# A minibinder against a helical surface of Burkholderia H-NS

The surface covered by the binder was a stretch of an H-NS histone family protein from Burkholderia, comprising part of a long helix, a loop and a short helix. All structures and binding outcomes described here were computed, and none was measured.

Target sequence: MSKYREILSQIDMLYTELETARRQEAALLAEQVRQALLVSGVDLNLILDGQASGSSKRAKVKPKYWNPETGTTWSGRGRTPLWLQGKNPRDYLIEPTDKSSEDSD

The 89-residue starting design: GFEAFARWMARETRESGIPFSDDDREQIRRFHTAMRRLFHERMREFRAEGNPSRRLEEARAELISDVMRPAFRGLLAGLRRRAEARAAQ

A model of the two together, with the target as the first chain:
């Protein structure tokens, strides 16, 4: 029993490290996008202004679930993807089910 | 690849119904140039890492779906608000 619990803890830590790495990669890509837009003379305030006047709630939908076999993500909106049908979605969450809003913003 | 994204942008622009000013159209042209450059640079880097073709196809799809399309929808939303402000004057 304690070895089983230790293995589950290791799996949890690996998922946390993976999520951190994905966030870091996403942040680097977002910065590259910002720089590409700036160099080309796109007014970044248009993108932010289109969201800021109403609220941030119309921002791009964040992925909620992911398939560890393929790396495919799903926002939790719309039709359930085939790889998730008939499965427990909680097992595929990118983030824990408790208060994770501090992490996603 | 990128040509499919460019066609998608053109369709989204036409279907948006936004009464674009000349400045708005210039912003779209600059956005297209920026995304073309970014797309080719990212794909060149990913290929240079020796990744197999399947991984390259997945990276291409993720760049388009998770980055480039949402960024363009953000641009259109900003241009729509600008057009609405003009119409309210």
């Amino acid at each position: 029993m304690s070895k089983y619990r230790e293995i589950l803890s290791q799996i949890d830590m690996l998922y946390t490290e993976l999520e951190t790495a994905r966030r870091q990669e996403a942040a680097l890509l977002a910065e590259q996008v910002r720089q590409a837009l700036l160099v080309s003379g796109v007014d970044l305030n248009l993108i932010l202004d289109g969201q800021a006047s109403g609220s941030s709630k119309r921002a791009k939908v964040k992925p909620k679930y992911w398939n560890p076999e393929t790396g495919t993500t799903w926002s939790g909106r719309g039709r359930t993807p085939l790889w998730l049908q008939g499965k427990n979605p909680r097992d595929y969450l990118i983030e824990p089910t408790d208060k994770s809003s501090e992490d996603s913003d | 690849g990128f040509e499919a994204f460019a066609r998608w942008m053109a369709r989204e622009t036409r279907e948006s119904g936004i009464p674009f000013s000349d400045d708005d159209r210039e912003q779209i042209r600059r956005f297209h140039t920026a995304m073309r450059r970014l797309f080719h640079e990212r794909m060149r880097e990913f290929r240079a890492e020796g990744n197999p073709s399947r991984r390259l196809e997945e990276a291409r799809a993720e760049l388009i779906s998770d980055v480039m399309r949402p960024a363009f929808r953000g641009l259109l939303a900003g241009l729509r608000r600008r057009a609405e402000a003009r119409a309210a004057q």

Each round made several swaps in the baseline, the best design so far, and was compared with it. Residues belong to the binder unless assigned to the target.

## The binder's helices

The starting design had no reliable placement on the target, so its residues had no assignable contacts. Round 1 put aspartate in place of His32 in helix 2, and phenylalanine, lysine and arginine in place of Ala71, Gly74 and Ala77 in helix 3. The predicted outcome was a loss of binding, and the placement stayed uncertain.

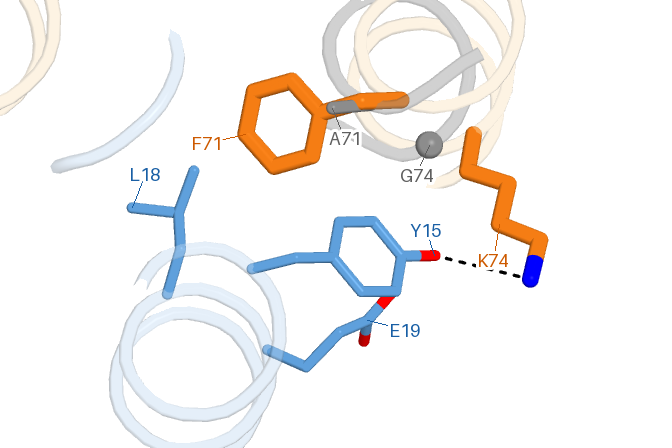
Lys74 and Phe71 near target Tyr15, Leu18 and Glu19, in an overlay with old side chains gray, new ones orange and target residues blue. In every panel, a dashed line is a polar contact in that particular model; the description keeps to bonds found in a majority of the models.

Round 2 introduced isoleucine in place of Gln27, phenylalanine in place of both Ala34 and Met35, and tryptophan in place of Leu79. With these swaps, the binder likely ranked below the baseline. The added hydrophobic bulk produced no definite interface.

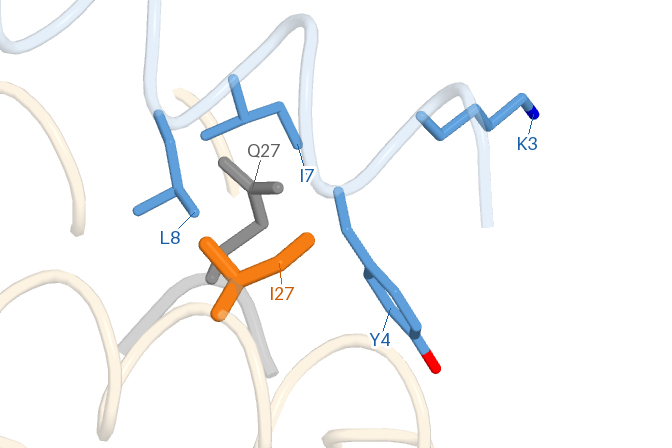
Isoleucine in place of Gln27, overlaid near target Lys3, Tyr4, Ile7 and Leu8.

Round 3 placed leucine at both Gln27 and Thr33, and serine at Leu38, all in helix 2. The variant's predicted binding was judged worse, with no dependable contacts to explain why.

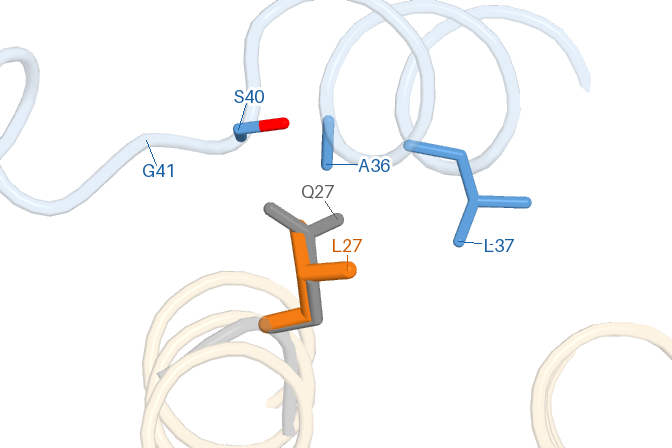
Leucine in place of Gln27, overlaid near target Ala36, Leu37, Ser40 and Gly41.

Round 4 put lysine in place of Gln27 and asparagine in place of Arg37. This was likely a setback. The complex remained ill defined, and the starting design stayed the baseline.

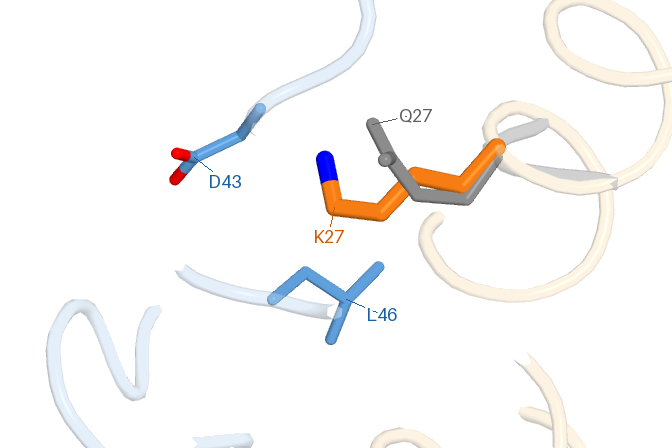
Lysine in place of Gln27, overlaid near target Asp43 and Leu46.

Round 5 put proline in place of Ala4 in helix 1 and methionine in place of Arg60 in helix 3. Predicted affinity improved, and both swaps were carried forward. The binder now had a definite placement, although neither new residue touched the target consistently. An indirect effect through the binder's fold was a possible reason.

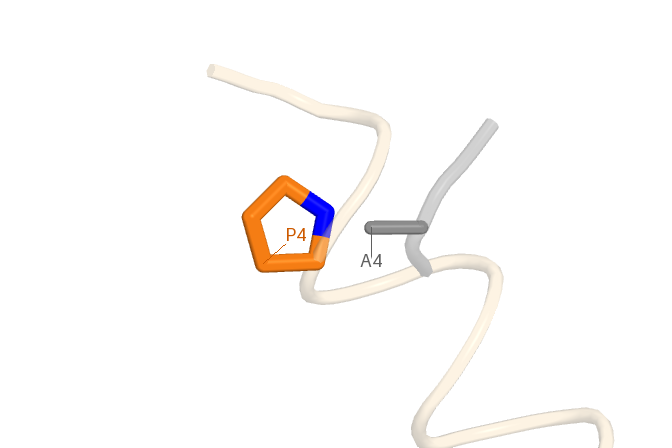
Proline in place of Ala4, with no target residue close enough to draw.

## The target's loop and flanking helices

Round 6 put glutamine in place of Glu41, which had no stable contact, and phenylalanine in place of Ala71, which grazed target Ile47. The predicted outcome was weaker binding. The placement became uncertain, and neither swap could be singled out.

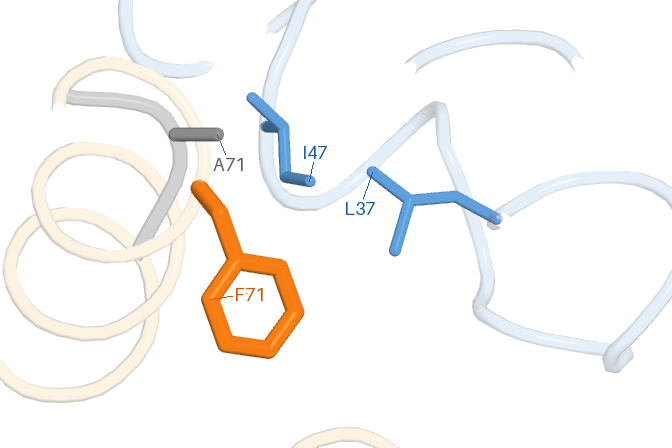
Phenylalanine in place of Ala71, overlaid near target Leu37 and Ile47.

Round 7 introduced glutamate in place of Gln27, histidine in place of Arg30 and isoleucine in place of Leu79. Gln27 had hydrogen-bonded to the backbone of target Gly41 and Asp43 and rested against target Val42 and Leu46. Arg30 had also bonded to the target's Gly41 backbone, while Leu79 lay against target Leu46. The variant likely ranked far below the baseline, and no clear interface survived. Glutamate lacks glutamine's hydrogen-bond donor and histidine lacks arginine's reach, so the hold on the loop may have failed.

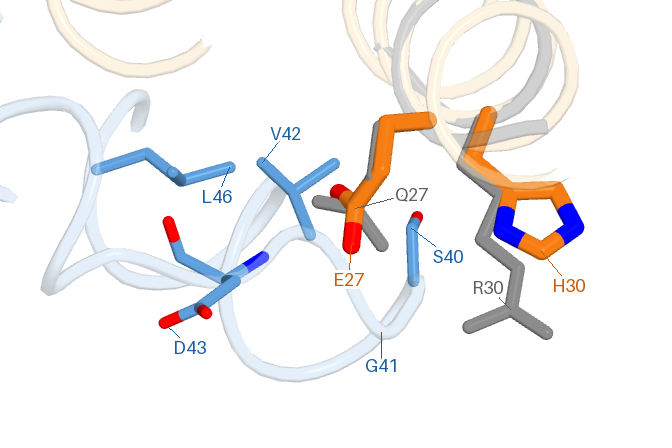
Glu27 and His30, overlaid near the target's Ser40 to Asp43 and Leu46.

Round 8 put valine in place of Ala34, asparagine in place of Leu38 and glutamate in place of Gly78. Ala34 had nestled against target Ala36 and Leu37, Leu38 had covered target Gln32, Val33 and Ala36, and Gly78 had brushed target Leu46. Predicted binding was judged much worse, and the binder could no longer be placed reliably. Crowding at position 34, or polar groups facing greasy surface, could have been responsible.

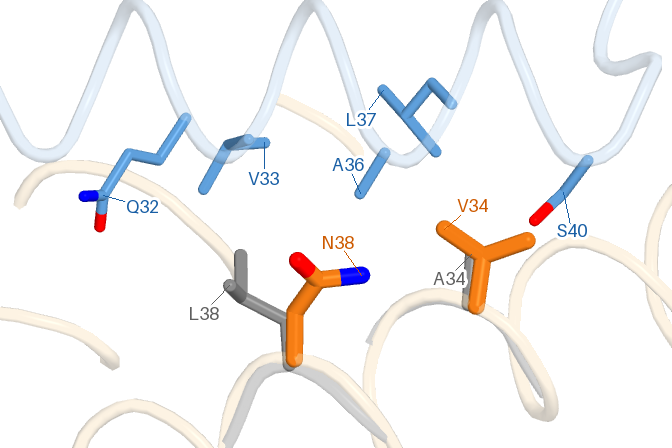
Asn38 and Val34, overlaid near target Gln32, Val33, Ala36, Leu37 and Ser40.

Round 9 placed valine at Arg30, phenylalanine at Ala71 and tyrosine at Leu79, residues that had met target Gly41, Ile47 and Leu46 respectively. This was likely a step back, and the docking was again indefinite. Valine's side chain cannot hydrogen-bond to the loop, which may have contributed.

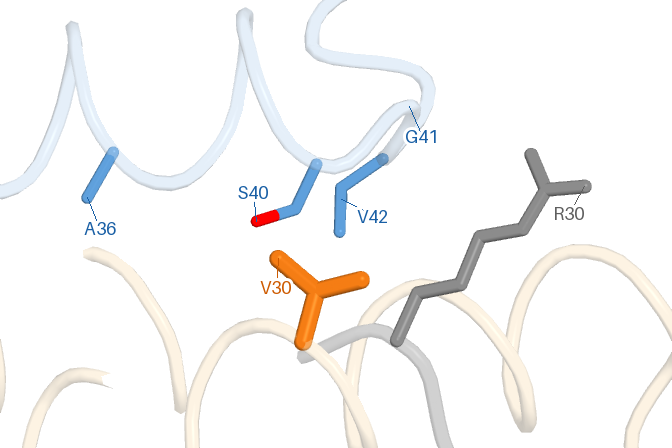
Valine in place of Arg30, overlaid near target Ala36, Ser40, Gly41 and Val42.

Round 10 paired serine in place of Thr33, which had no lasting contact, with phenylalanine in place of Ala71, at the edge of target Ile47. Predicted affinity declined. No trustworthy contacts remained to explain the decline, and the round 5 design stayed the baseline.

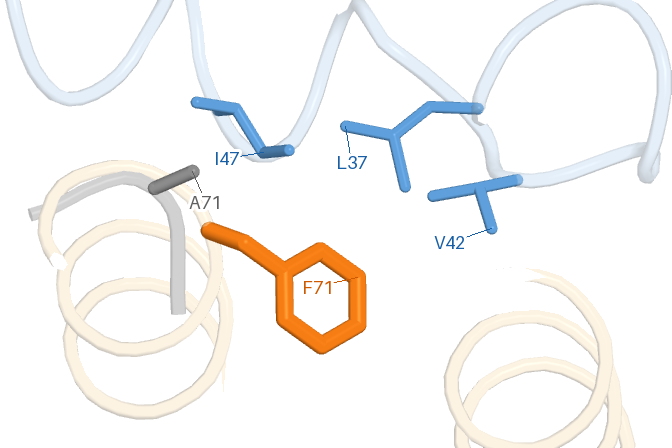
Phenylalanine in place of Ala71, overlaid near target Leu37, Val42 and Ile47.

## The face of the target's long helix

Round 11 introduced leucine in place of Ile28, serine in place of Thr33, lysine in place of Arg42 and aspartate in place of Glu84. Only Arg42 had engaged the target, lying against its Gln32 and hydrogen-bonding to it. The predicted outcome was a gain in binding, and all four swaps were kept. Lys42 retained the hydrogen bond and the others stayed off the interface, so the contacts did not explain the gain.

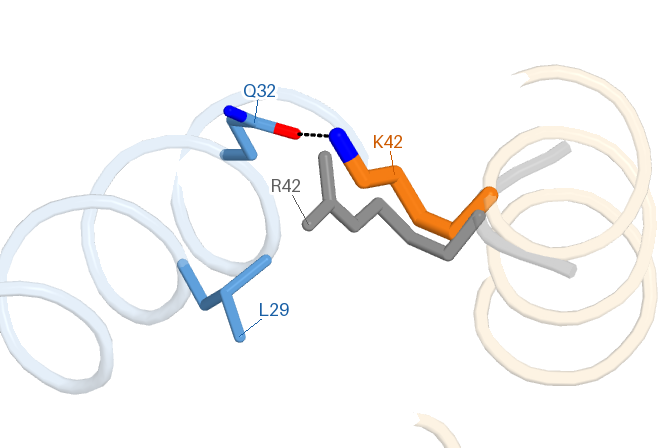
Lysine in place of Arg42, beside target Leu29 and Gln32.

Round 12 put proline in place of Arg54, arginine in place of Glu58 and phenylalanine in place of Ala71. Of these helix 3 residues, only Ala71 had reached the target, lightly at its Ile47. With these swaps, the binder likely ranked far above the baseline, which it replaced.

Phe71 now lay against target Ala30, Val33, Arg34 and Leu37, while Pro54 and Arg58 made no stable contact. The binder shifted, bringing Lys42 onto target Leu29 and Leu63 onto target Arg22 and Glu25. Phe31, Leu38 and Val67 lost touch with target Ile47, Ala36 and Val33 respectively. The ring plausibly covered a largely nonpolar patch beyond alanine's reach. Yet Phe71 had appeared in four poorer variants, so any benefit probably depended on other swaps.

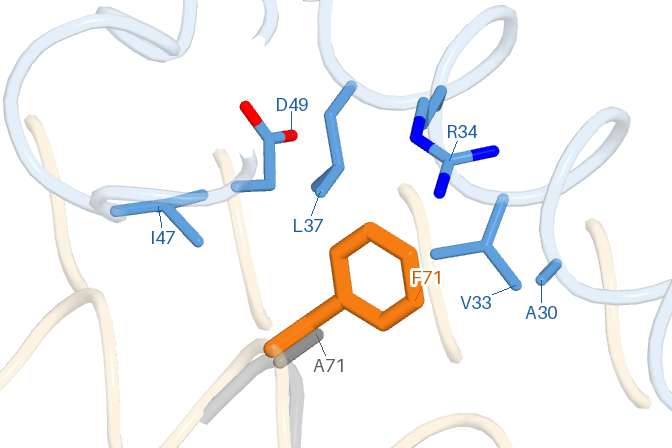
Phenylalanine in place of Ala71, overlaid among target Ala30, Val33, Arg34, Leu37 and Ile47.

Round 13 put glutamine in place of Arg37, which had hydrogen-bonded to target Ser40, and histidine in place of Asp84, which had no regular partner. Predicted binding was judged far worse, and the placement became unreliable. The shorter glutamine may have been unable to reach the serine, though its effect was not isolated.

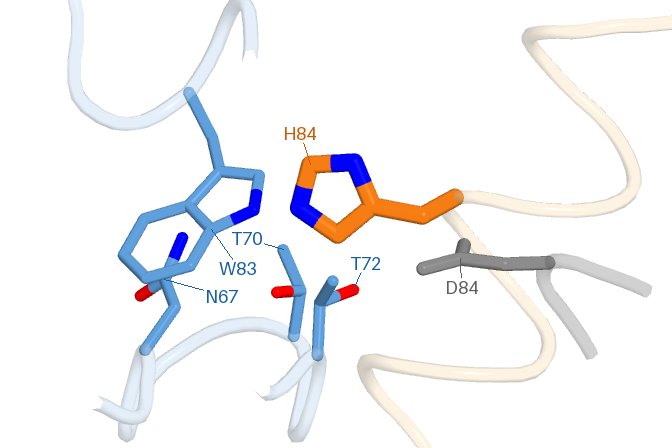
Histidine in place of Asp84, overlaid near target Asn67, Thr70, Thr72 and Trp83.

## The rim and core of the contact surface

Round 14 placed glutamate at Ser16 and leucine at both Phe31 and Arg81. Ser16 had been off the interface, Phe31 had touched target Leu37, and Arg81 had bonded to the backbone of target Leu46. This was likely a wash, and the baseline stood. In a shifted pose, Leu31 met target Leu37 and Ile47, Leu81 met target Asp49 and Ser53, Met68 reached target Val33, and Pro70 formed a backbone hydrogen bond with target Gln51. Gln27 and Arg30 lost some contacts around the loop, perhaps cancelling these gains.

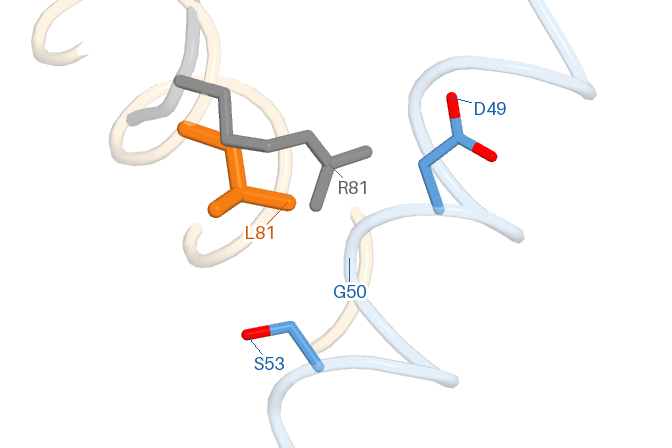
Leucine in place of Arg81, overlaid near target Asp49, Gly50 and Ser53.

Round 15 put phenylalanine in place of Leu38, which had covered target Gln32 and Val33, and tryptophan in place of Arg81, the partner of target Leu46. Predicted affinity held steady, and neither swap was kept. Phe38 preserved leucine's contacts, suggesting room for either hydrophobe, while Trp81 found no stable partner. As the binder moved, Phe31 reached target Ile47 and Glu62 formed a salt bridge with target Arg22, but Leu63 left target Arg22 and Glu25.

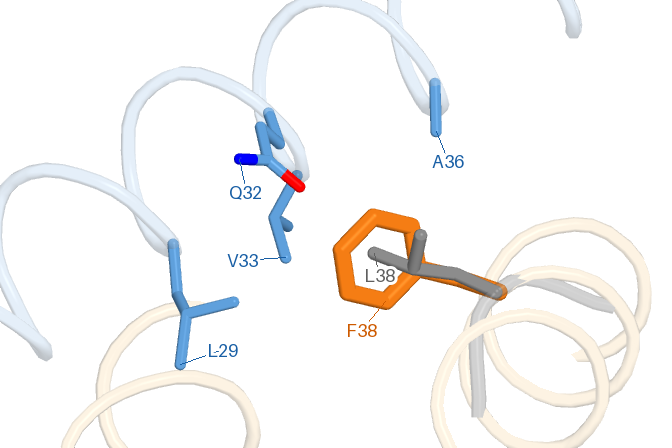
Phenylalanine in place of Leu38, overlaid near target Leu29, Gln32, Val33 and Ala36.

Round 16 put methionine in place of Phe71, which had spanned target Ala30, Val33, Arg34 and Leu37, and histidine in place of Arg81, bonded to target Leu46. The predicted outcome was a loss of binding. Met71 missed target Leu37, and His81 made no lasting contact. The pose shifted, with Val67 and Leu79 gaining target Val33 and Leu46 while Leu63 lost target Arg22 and Glu25. Because two other variants had tolerated losing Arg81, removal of the ring was the likelier cause.

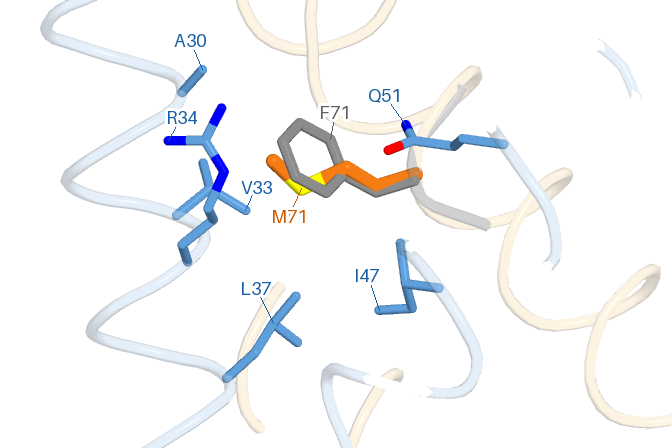
Methionine in place of Phe71, overlaid among target Ala30, Val33, Arg34 and Leu37.

Round 17 put asparagine in place of His40, which had no stable contact, and arginine in place of Lys42, which had touched target Leu29 and bonded to target Gln32. With this pair, the binder likely ranked far below the baseline, and it lost its definite placement. Earlier baselines had accommodated Arg42, so the cause may have been the altered pose or asparagine's weak helix preference.

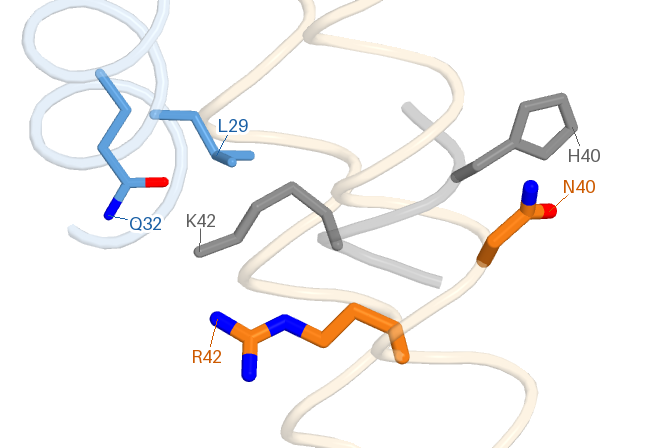
Arg42 and Asn40, overlaid near target Leu29 and Gln32.

## What the target favors in a binder

The best design came from round 12 and carried the swaps of rounds 5, 11 and 12. It had a confidently modelled interface and was predicted to bind far better than the start.

Final sequence: GFEPFARWMARETRESGIPFSDDDREQLRRFHSAMRRLFHEKMREFRAEGNPSPRLERAMAELISDVMRPFFRGLLAGLRRRADARAAQ

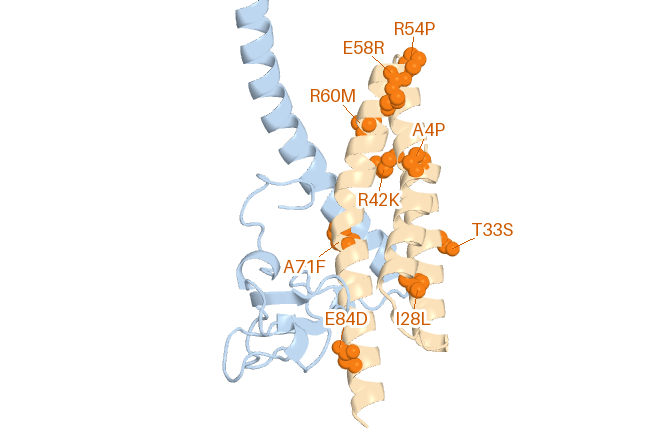
The final complex, with the target pale blue, the binder pale orange and side chains that differ from the start as orange spheres.

The predictions favored hydrophobic coverage of the target's long helix, from Ala26 to Leu37, by Phe31, Met35, Leu38, Leu63, Val67 and Phe71. An aromatic ring suited position 71 in the final context, while positions 31 and 38 appeared to accept leucine or phenylalanine. Leu75 and Arg82 covered target Leu46 in the short helix.

Around this core, the predictions favored long hydrogen-bond donors: Gln27 and Arg30 for the loop backbone, Arg37 for target Ser40 and Lys42 for target Gln32. The acidic Asp66 paired with target Arg22, whereas Arg81 seemed replaceable.

Combinations that removed the donors at 27, 30 or 37, or made position 38 polar, all fared worse in prediction and would be best avoided. Every round changed several residues, however, and some gains came without new contacts from the swapped side chains, so these preferences held only in the settings tried.